# A nanobody against a CFEM domain-containing protein

The surface this nanobody covers on its target, a CFEM domain-containing protein, is helical, with small and hydrophobic side chains bordered by lysines and arginines.

Target sequence: MKLTTLLAVTLATLAASQTINDVPKCAIPCLDDAIKSKTSCDVKDYKCVCKKENFRKVQGAATACVVQKCGSDVALQQVLPATRKLCAAQ

Starting nanobody: QVQLQESGGGLVQPGGSLRLSCIASGRIDDDSNIGWFRQVPGKERTFVSGIRWENGSAYYVNSVKGRFTISRDRAKNTVYLQMNSLKPEDTAVYYCAAMEELMKFTYWGQGTQVTVSS

Folding the sequences together gives this model.
């Protein structure tokens, strides 16, 4: 009972942690800045960030920075899939 | 769903200029970005430039910085790409596209050919 509860919580936490770790590090400051400037979410509150209206604002504000810091290929092939997986897990 | 139509391509000498237009039918969300991509036969489409619809913030791939300028006219629902100091390596089909998700450009025009040759 206690072990089963700990395992369930750990599995959910690991899934969310692995999803954010897939986001290229060059994009993280861009996303954090967009979250701070365009939403009322805490930057690590991905449940808040991934709400449709918040995510749209973050996407719009972060894109120039992500392209400049990561390049367009990394943005499309790595940043986009990783952020989609992150928000699907919320 | 937005529909996009490019125009303004053509044949031009090296060092010349062209201005591409991308007219959107349907409303463009203020949080959207519109981008230009180009494709050489046999290769994948590559990013050229993008603009945030809300405030006109522009961004570019390094190979076109200082030569290309992206702009938009909200009243005409149109994005422009002013291409100056054109080089033969700028020869491609140019597409405009609208962003649906972070860097996922989902709605595409039919393309307009740009040819730079002596």
């Amino acid at each position: 009972m206690k072990l089963t509860t700990l395992l369930a919580v750990t599995l959910a936490t690991l899934a969310a942690s692995q999803t954010i770790n897939d986001v290229p590090k060059c994009a993280i400051p861009c996303l954090d800045d967009a979250i701070k400037s365009k939403t009322s979410c805490d930057v690590k509150d991905y449940k808040c960030v991934c709400k449709k209206e918040n995510f749209r604002k973050v996407q719009g504000a972060a894109t120039a920075c992500v392209v400049q810091k990561c390049g367009s290929d990394v943005a499309l092939q790595q940043v986009l899939p990783a952020t989609r997986k992150l928000c699907a897990a919320q | 769903q937005v529909q996009l139509q490019e125009s303004g391509g053509g044949l031009v000498q090296p060092g010349g200029s062209l201005r591409l237009s991308c007219i959107a039918s349907g409303r463009i969300d203020d949080d959207s970005n519109i981008g230009w991509f180009r494709q050489v036969p046999g290769k994948e489409r590559t990013f050229v430039s993008g603009i945030r619809w809300e405030n006109g913030s522009a961004y570019y791939v390094n190979s076109v910085k200082g030569r290309f300028t992206i702009s938009r006219d909200r009243a005409k629902n149109t994005v422009y790409l002013q291409m100056n100091s054109l080089k033969p390596e700028d020869t491609a089909v140019y597409y405009c596209a609208a962003m649906e998700e972070l860097m996922k450009f989902t709605y595409w025009g039919q393309g307009t050919q740009v040819t730079v040759s002596s």

All structures and binding effects here are computed predictions, not measurements. Residues are numbered sequentially along each chain, without an antibody numbering scheme. Every step edits the binder, starting from the best design so far, the baseline.

## Step 1: Asp29→Glu, Asn33→Leu, Glu101→Val

In CDR1, Asp29 forms a salt bridge with target Arg56, and Asn33 grazes target Gly60 and Thr63. In CDR3, Glu101 pairs with target Arg84. The predicted binding call is a large loss. No reliable pose emerges; losing the Arg84 pairing may contribute, but the edits cannot be separated.

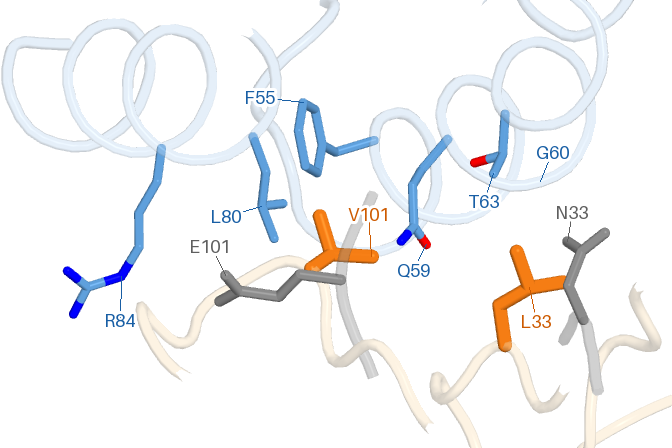
Glu101→Val and Asn33→Leu near target Gly60, Thr63 and Arg84, with old side chains gray, new ones orange and target residues blue. These views use one predicted model apiece and draw its polar contacts as dashes; a bond that most other predictions lack is treated as absent in the text.

## Step 2: Ser57→Tyr, Lys104→Gly, Thr106→Ser

Ser57 (CDR2) and Thr106 (CDR3) make no lasting contact, while Lys104 (CDR3) sits near the like charge of target Arg84. With these edits, predicted binding improves, and all three enter the baseline.

Tyr57 rests on target Ala64 and hydrogen-bonds to Gln68. Gly104 skims target Gln59, Leu80 and Arg84, Ser106 stays clear, and binder Phe105 now meets target Leu76. Added packing and reduced repulsion are both plausible explanations.

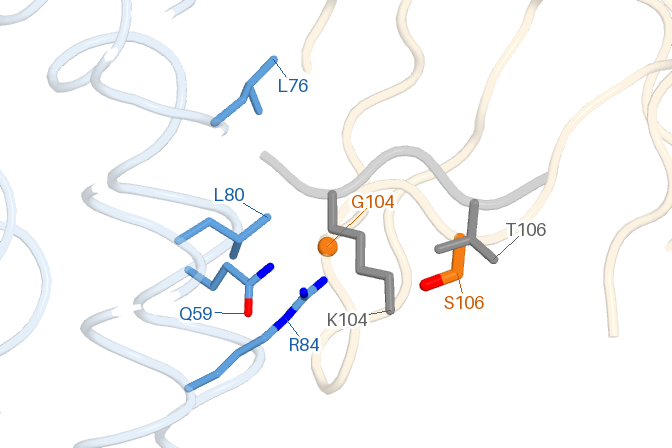
Lys104→Gly and Thr106→Ser with target Gln59, Leu76, Leu80 and Arg84.

## Step 3: Asp29→Pro, Asp31→Gly, Asn33→His

Both CDR1 aspartates pair with target Arg56, and Asp31 also lies against target Lys57. Asn33 now hydrogen-bonds to the backbone of target Gly60 and packs on Thr63. The modelled complex is likely far looser than with the baseline. Its pose is uncertain, perhaps because both acids facing Arg56 are gone.

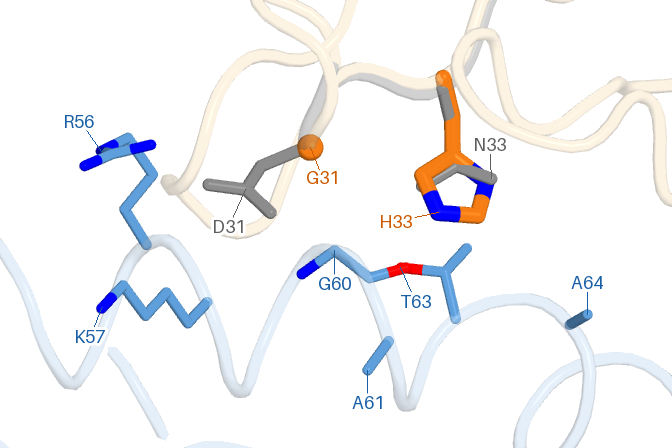
Asn33→His and Asp31→Gly, overlaid on the baseline pose, near target Arg56, Lys57, Gly60 and Thr63.

## Step 4: Tyr59→Leu

Binder Tyr59, in CDR2, lies across target Thr63, Ala64 and Val67. For this edit, predicted binding is much lower, with no dependable pose. Leucine is hydrophobic but shorter and branched, so it probably cannot cover the patch as a flat ring does.

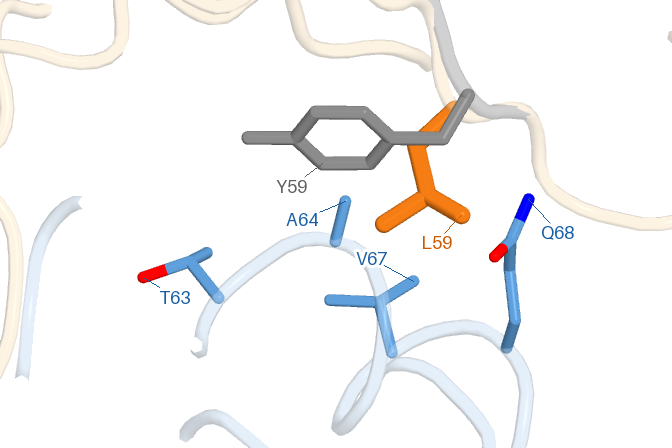
Tyr59→Leu, overlaid on the baseline pose, with target Thr63, Ala64, Val67 and Gln68.

## Step 5: Tyr59→Gln

The same tyrosine, covering target Thr63, Ala64 and Val67, becomes a flexible amide. The computed call is a large loss, and the binder finds no clear placement. Polarity without the ring appears to serve this largely nonpolar patch poorly too.

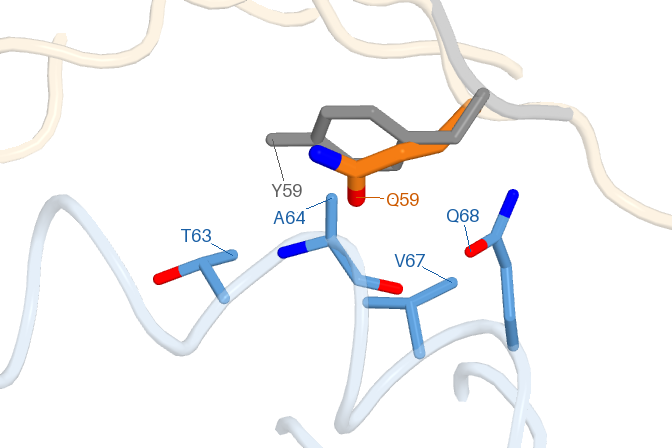
Tyr59→Gln, overlaid on the baseline pose, facing target Thr63, Ala64 and Val67.

## Step 6: Asp29→Gly, Tyr59→Lys, Glu101→Asp

Asp29 pairs with target Arg56, Glu101 now leans on that arginine, and Tyr59 covers its helical patch. With these edits, predicted binding weakens sharply. The pose is unresolved; given the single edits at position 59, losing the tyrosine may be enough.

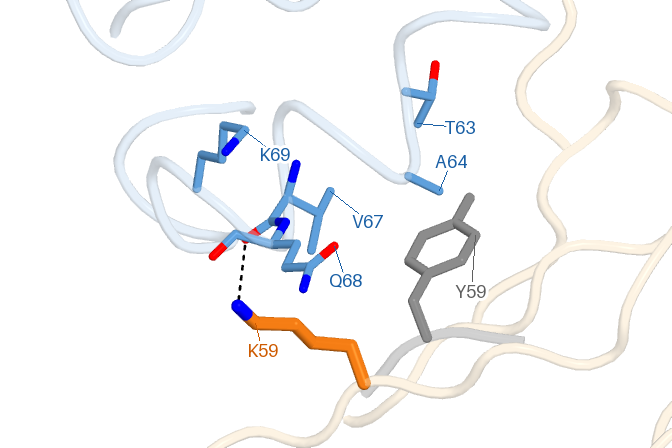
Tyr59→Lys near target Thr63, Ala64, Val67, Gln68 and Lys69.

## Step 7: Glu54→Asp, Tyr59→His, Glu101→Leu

Glu54 (CDR2) brushes target Lys38, Tyr59 sits on target Thr63, Ala64 and Val67, and Glu101 contacts target Arg56. The complex is predicted to be far looser, without a trustworthy pose. Histidine's smaller, more polar ring may fit poorly, though the other edits could also matter.

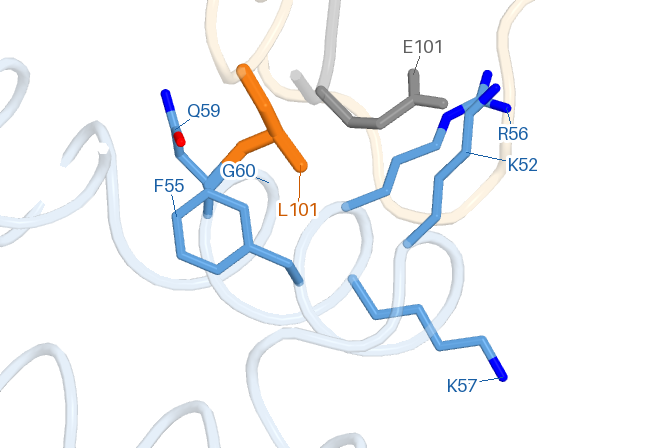
Glu101→Leu near target Phe55, Arg56, Lys57 and Gln59.

## Step 8: Arg52→Ser

Binder Arg52, in CDR2, packs on target Ala61 and hydrogen-bonds to the Gly60 backbone, close to the positive target Lys38. For this edit, computed binding is much lower, and no firm pose remains. Serine removes a like charge, but the long side chain's reach apparently matters more.

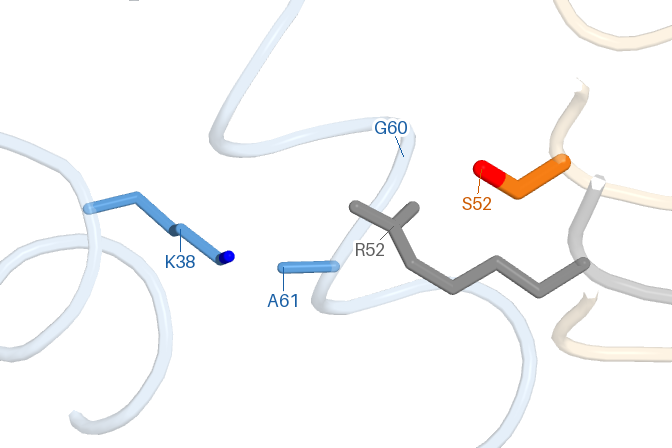
Arg52→Ser with target Lys38, Gly60 and Ala61.

## Step 9: Asn33→Ser

Asn33 hydrogen-bonds to target Gly60's backbone and rests against Thr63. The predicted call is a large loss, with no settled pose. Glycine leaves a helix backbone accessible, and serine is probably too short to take advantage of it as asparagine does.

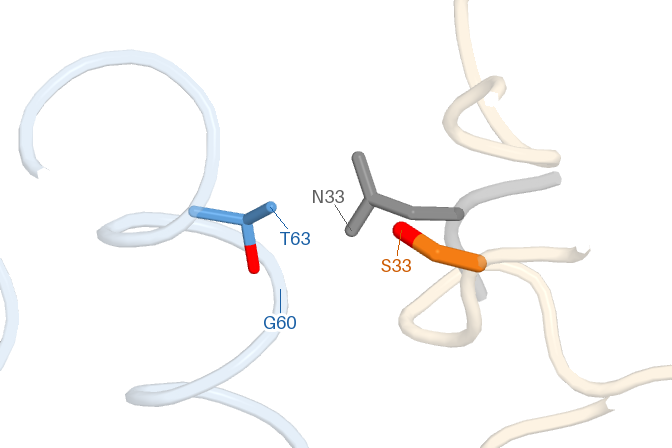
Asn33→Ser beside target Gly60 and Thr63.

## Step 10: Asp31→Pro, Leu102→Arg, Gly104→Thr

Asp31 engages target Arg56 and Lys57. Leu102 and Gly104 in CDR3 lightly touch target Gln59 and Arg84, with Gly104 also near Leu80. With these edits, modelled binding weakens greatly, and placement is unreliable. Removing an acid and adding an arginine plausibly suits this basic surface badly.

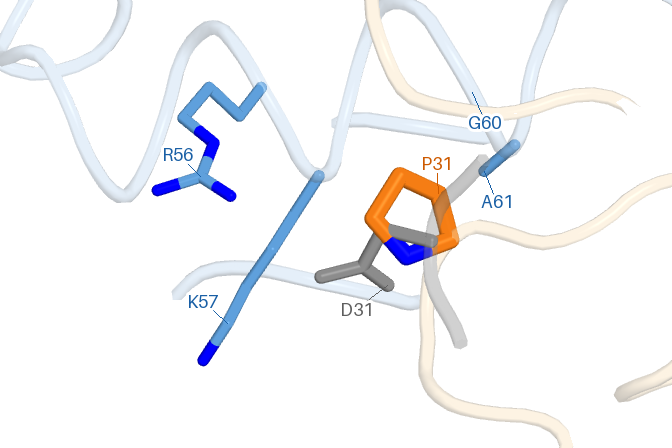
Asp31→Pro near target Arg56, Lys57, Gly60 and Ala61.

## Step 11: Glu100→Asn

Glu100, in CDR3, only grazes target Gln59. The complex bearing this edit is predicted to be tighter, so Asn100 joins the baseline. It touches Gln59 just as lightly, and binder Phe105 loses its packing on target Leu76. The contacts do not explain the gain.

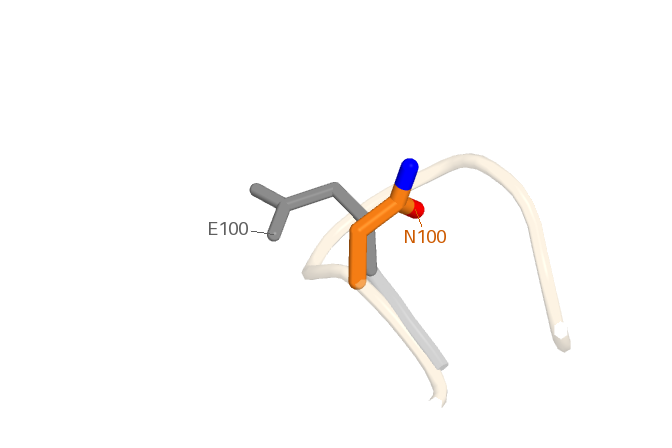
Glu100→Asn, with no target residue close enough to be drawn.

## Step 12: Met99→Phe, Met103→Leu, Gly104→Asp

In CDR3, Met99 packs on target Gln59, Met103 makes a backbone hydrogen bond to target Arg84, and Gly104 skims target Gln59, Leu80 and Arg84. For this set, predicted binding is much lower.

Leu103 reaches target Leu80, but Phe99 and Asp104 hold no lasting contact, and binder Tyr59 loses a contact it had with target Gln68. The new packing seemingly cannot offset these losses.

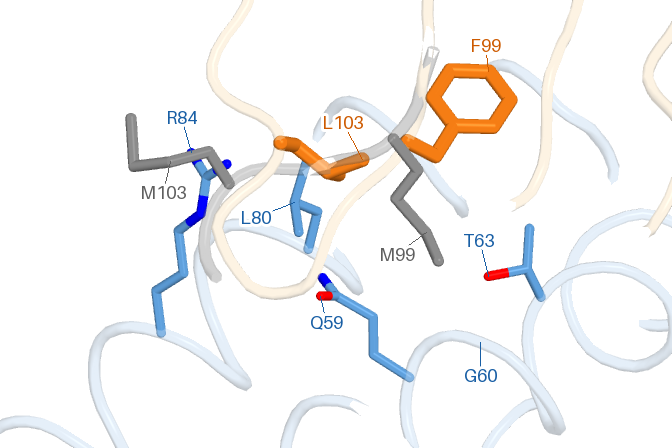
Met103→Leu and Met99→Phe with target Gln59, Thr63, Leu80 and Arg84.

## Step 13: Glu54→Tyr, Glu101→Gly, Met103→Gln

Glu54 now forms a salt bridge with target Lys38, Glu101 leans on target Arg56, and Met103 has its backbone bond to target Arg84. The computed call is a large loss.

Tyr54 finds no stable partner, Gln103 only brushes Arg84, and binder Asn33 leaves target Thr63. Gly101 gains a backbone hydrogen bond to target Gln59, and binder Phe47 and Phe105 reach target Leu76. The broken salt bridge is a reasonable suspect.

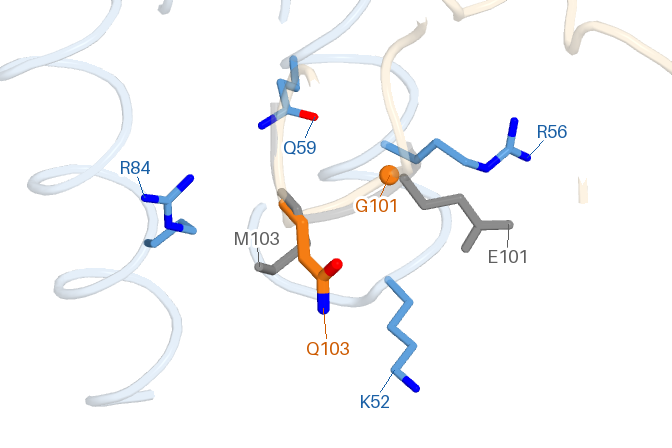
Glu101→Gly and Met103→Gln with target Arg56, Gln59 and Arg84.

## Step 14: Asp29→Ser, Glu101→Ser, Met103→Glu

By now Asp29 only grazes target Arg56, while Glu101 packs on it and Met103 keeps its backbone bond to target Arg84. With these edits, predicted binding improves, and all three are carried forward.

Ser29 still grazes Arg56, Ser101 makes a backbone hydrogen bond to target Gln59, and Glu103 lightly touches target Leu80 and Arg84. Binder Met99 gains target Thr63 and Phe105 regains target Leu76, although Arg52 loses its bond to target Gly60. CDR3 may sit better overall, but no single edit can be credited.

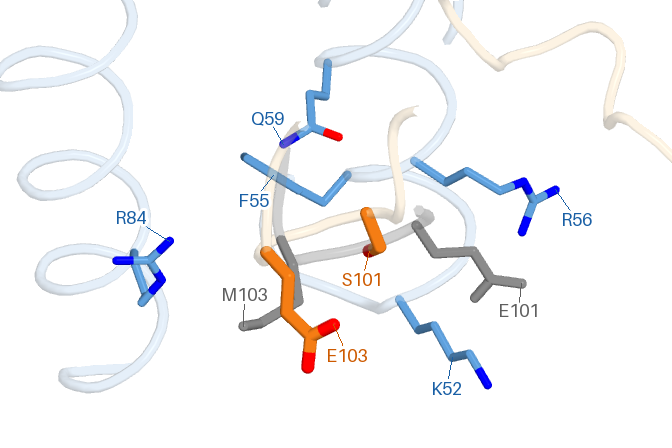
Glu101→Ser and Met103→Glu with target Arg56, Gln59 and Arg84.

## Step 15: Asp31→Ser, Arg52→Ser, Ser101→Glu

Asp31 pairs with target Arg56 and packs on Lys57, Arg52 rests on target Ala61 near Lys38, and Ser101 has its backbone bond to target Gln59. The modelled complex is likely far looser.

Ser31 merely skims target Arg56, Lys57 and Gly60, and Ser52 loses steady contact. Glu101 keeps the backbone bond and packs on Arg56, which suggests the damage lies with the two shortened side chains.

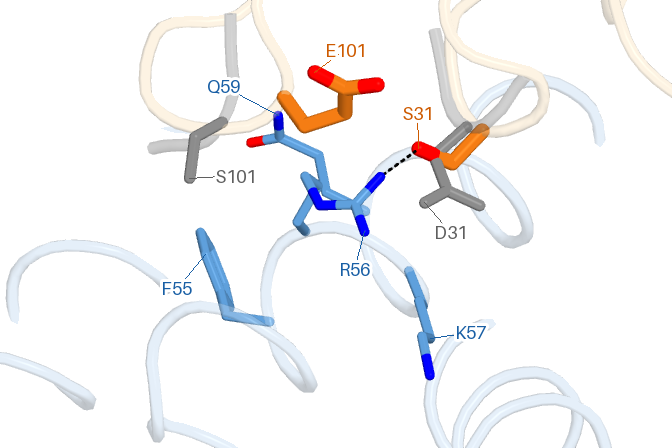
Ser101→Glu and Asp31→Ser with target Phe55, Arg56, Lys57 and Gln59.

## Step 16: Asp31→Gln, Tyr59→Met, Gly104→Tyr

Asp31 holds target Arg56 and Lys57, Tyr59 spans target Thr63, Ala64, Val67 and Gln68, and Gly104 brushes target Gln59 and Leu80. For this set, predicted binding is much lower, with no convincing pose. The lost charge, lost ring or added bulk could each be responsible.

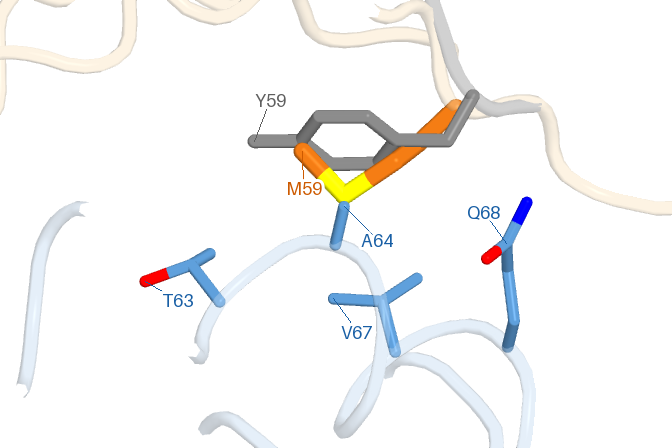
Tyr59→Met, overlaid on the baseline pose, with target Thr63, Ala64, Val67 and Gln68.

## Step 17: Glu54→Val, Tyr57→Ser, Tyr59→Phe

Glu54 pairs with target Lys38, Tyr57 contacts target Ala64 and Gln68, and Tyr59 covers the adjoining patch. The predicted call is a large loss, again with an uncertain pose. Since the salt bridge and Tyr57 disappear together, this cannot show whether Tyr59 needs its hydroxyl.

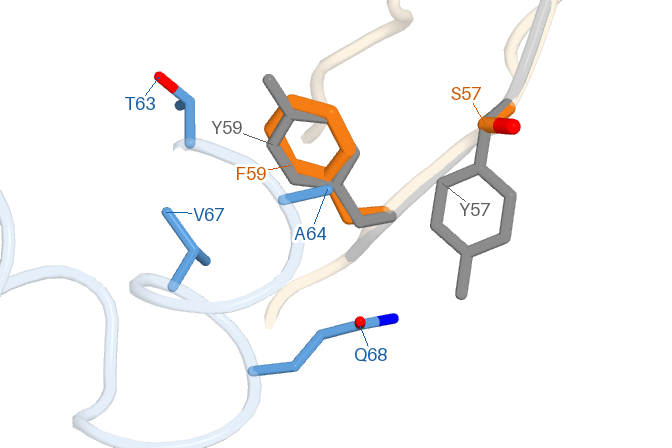
Tyr59→Phe and Tyr57→Ser, overlaid on the baseline pose, with target Thr63, Ala64, Val67 and Gln68.

## What this target wants

The best design comes from step 14, with a confidently modelled interface and predicted binding far better than the start. It carries Asp29→Ser, Ser57→Tyr, Glu100→Asn, Glu101→Ser, Met103→Glu, Lys104→Gly and Thr106→Ser.

Final nanobody: QVQLQESGGGLVQPGGSLRLSCIASGRISDDSNIGWFRQVPGKERTFVSGIRWENGYAYYVNSVKGRFTISRDRAKNTVYLQMNSLKPEDTAVYYCAAMNSLEGFSYWGQGTQVTVSS

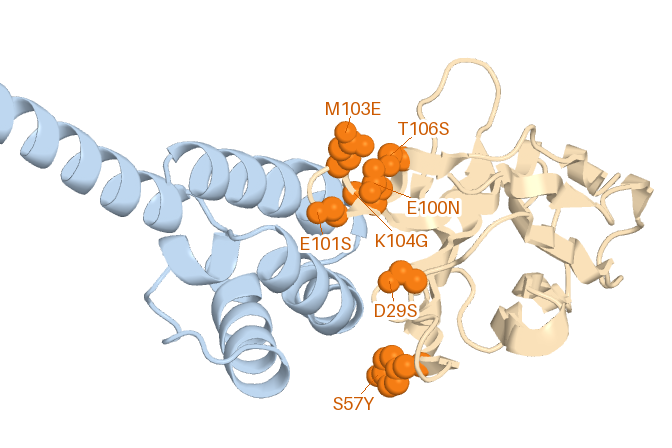
The final complex, target pale blue and binder pale orange, with side chains that differ from the start as orange spheres.

The predictions favor tyrosines at binder positions 57 and 59 over the target helix from Thr63 to Gln68, with Asn33 and Arg52 reaching target Gly60 and Ala61. Single edits support Tyr59, Asn33 and Arg52 most directly. Combined edits suggest keeping acids at 31 and 54, opposite target Arg56 and Lys38.

In the final model, binder Phe37, Phe47 and Phe105 gather on target Leu76. Met99 packs on target Gln59 and Thr63, while Ser101 and Leu102 make backbone hydrogen bonds to target Gln59 and Arg84, respectively. Asparagine is preferred over glutamate at 100, for unclear reasons.

The predictions argue against replacing Tyr59 or shortening Asn33 or Arg52 and, more tentatively, against removing those acids, enlarging Gly104 or placing positive charge near target Arg84.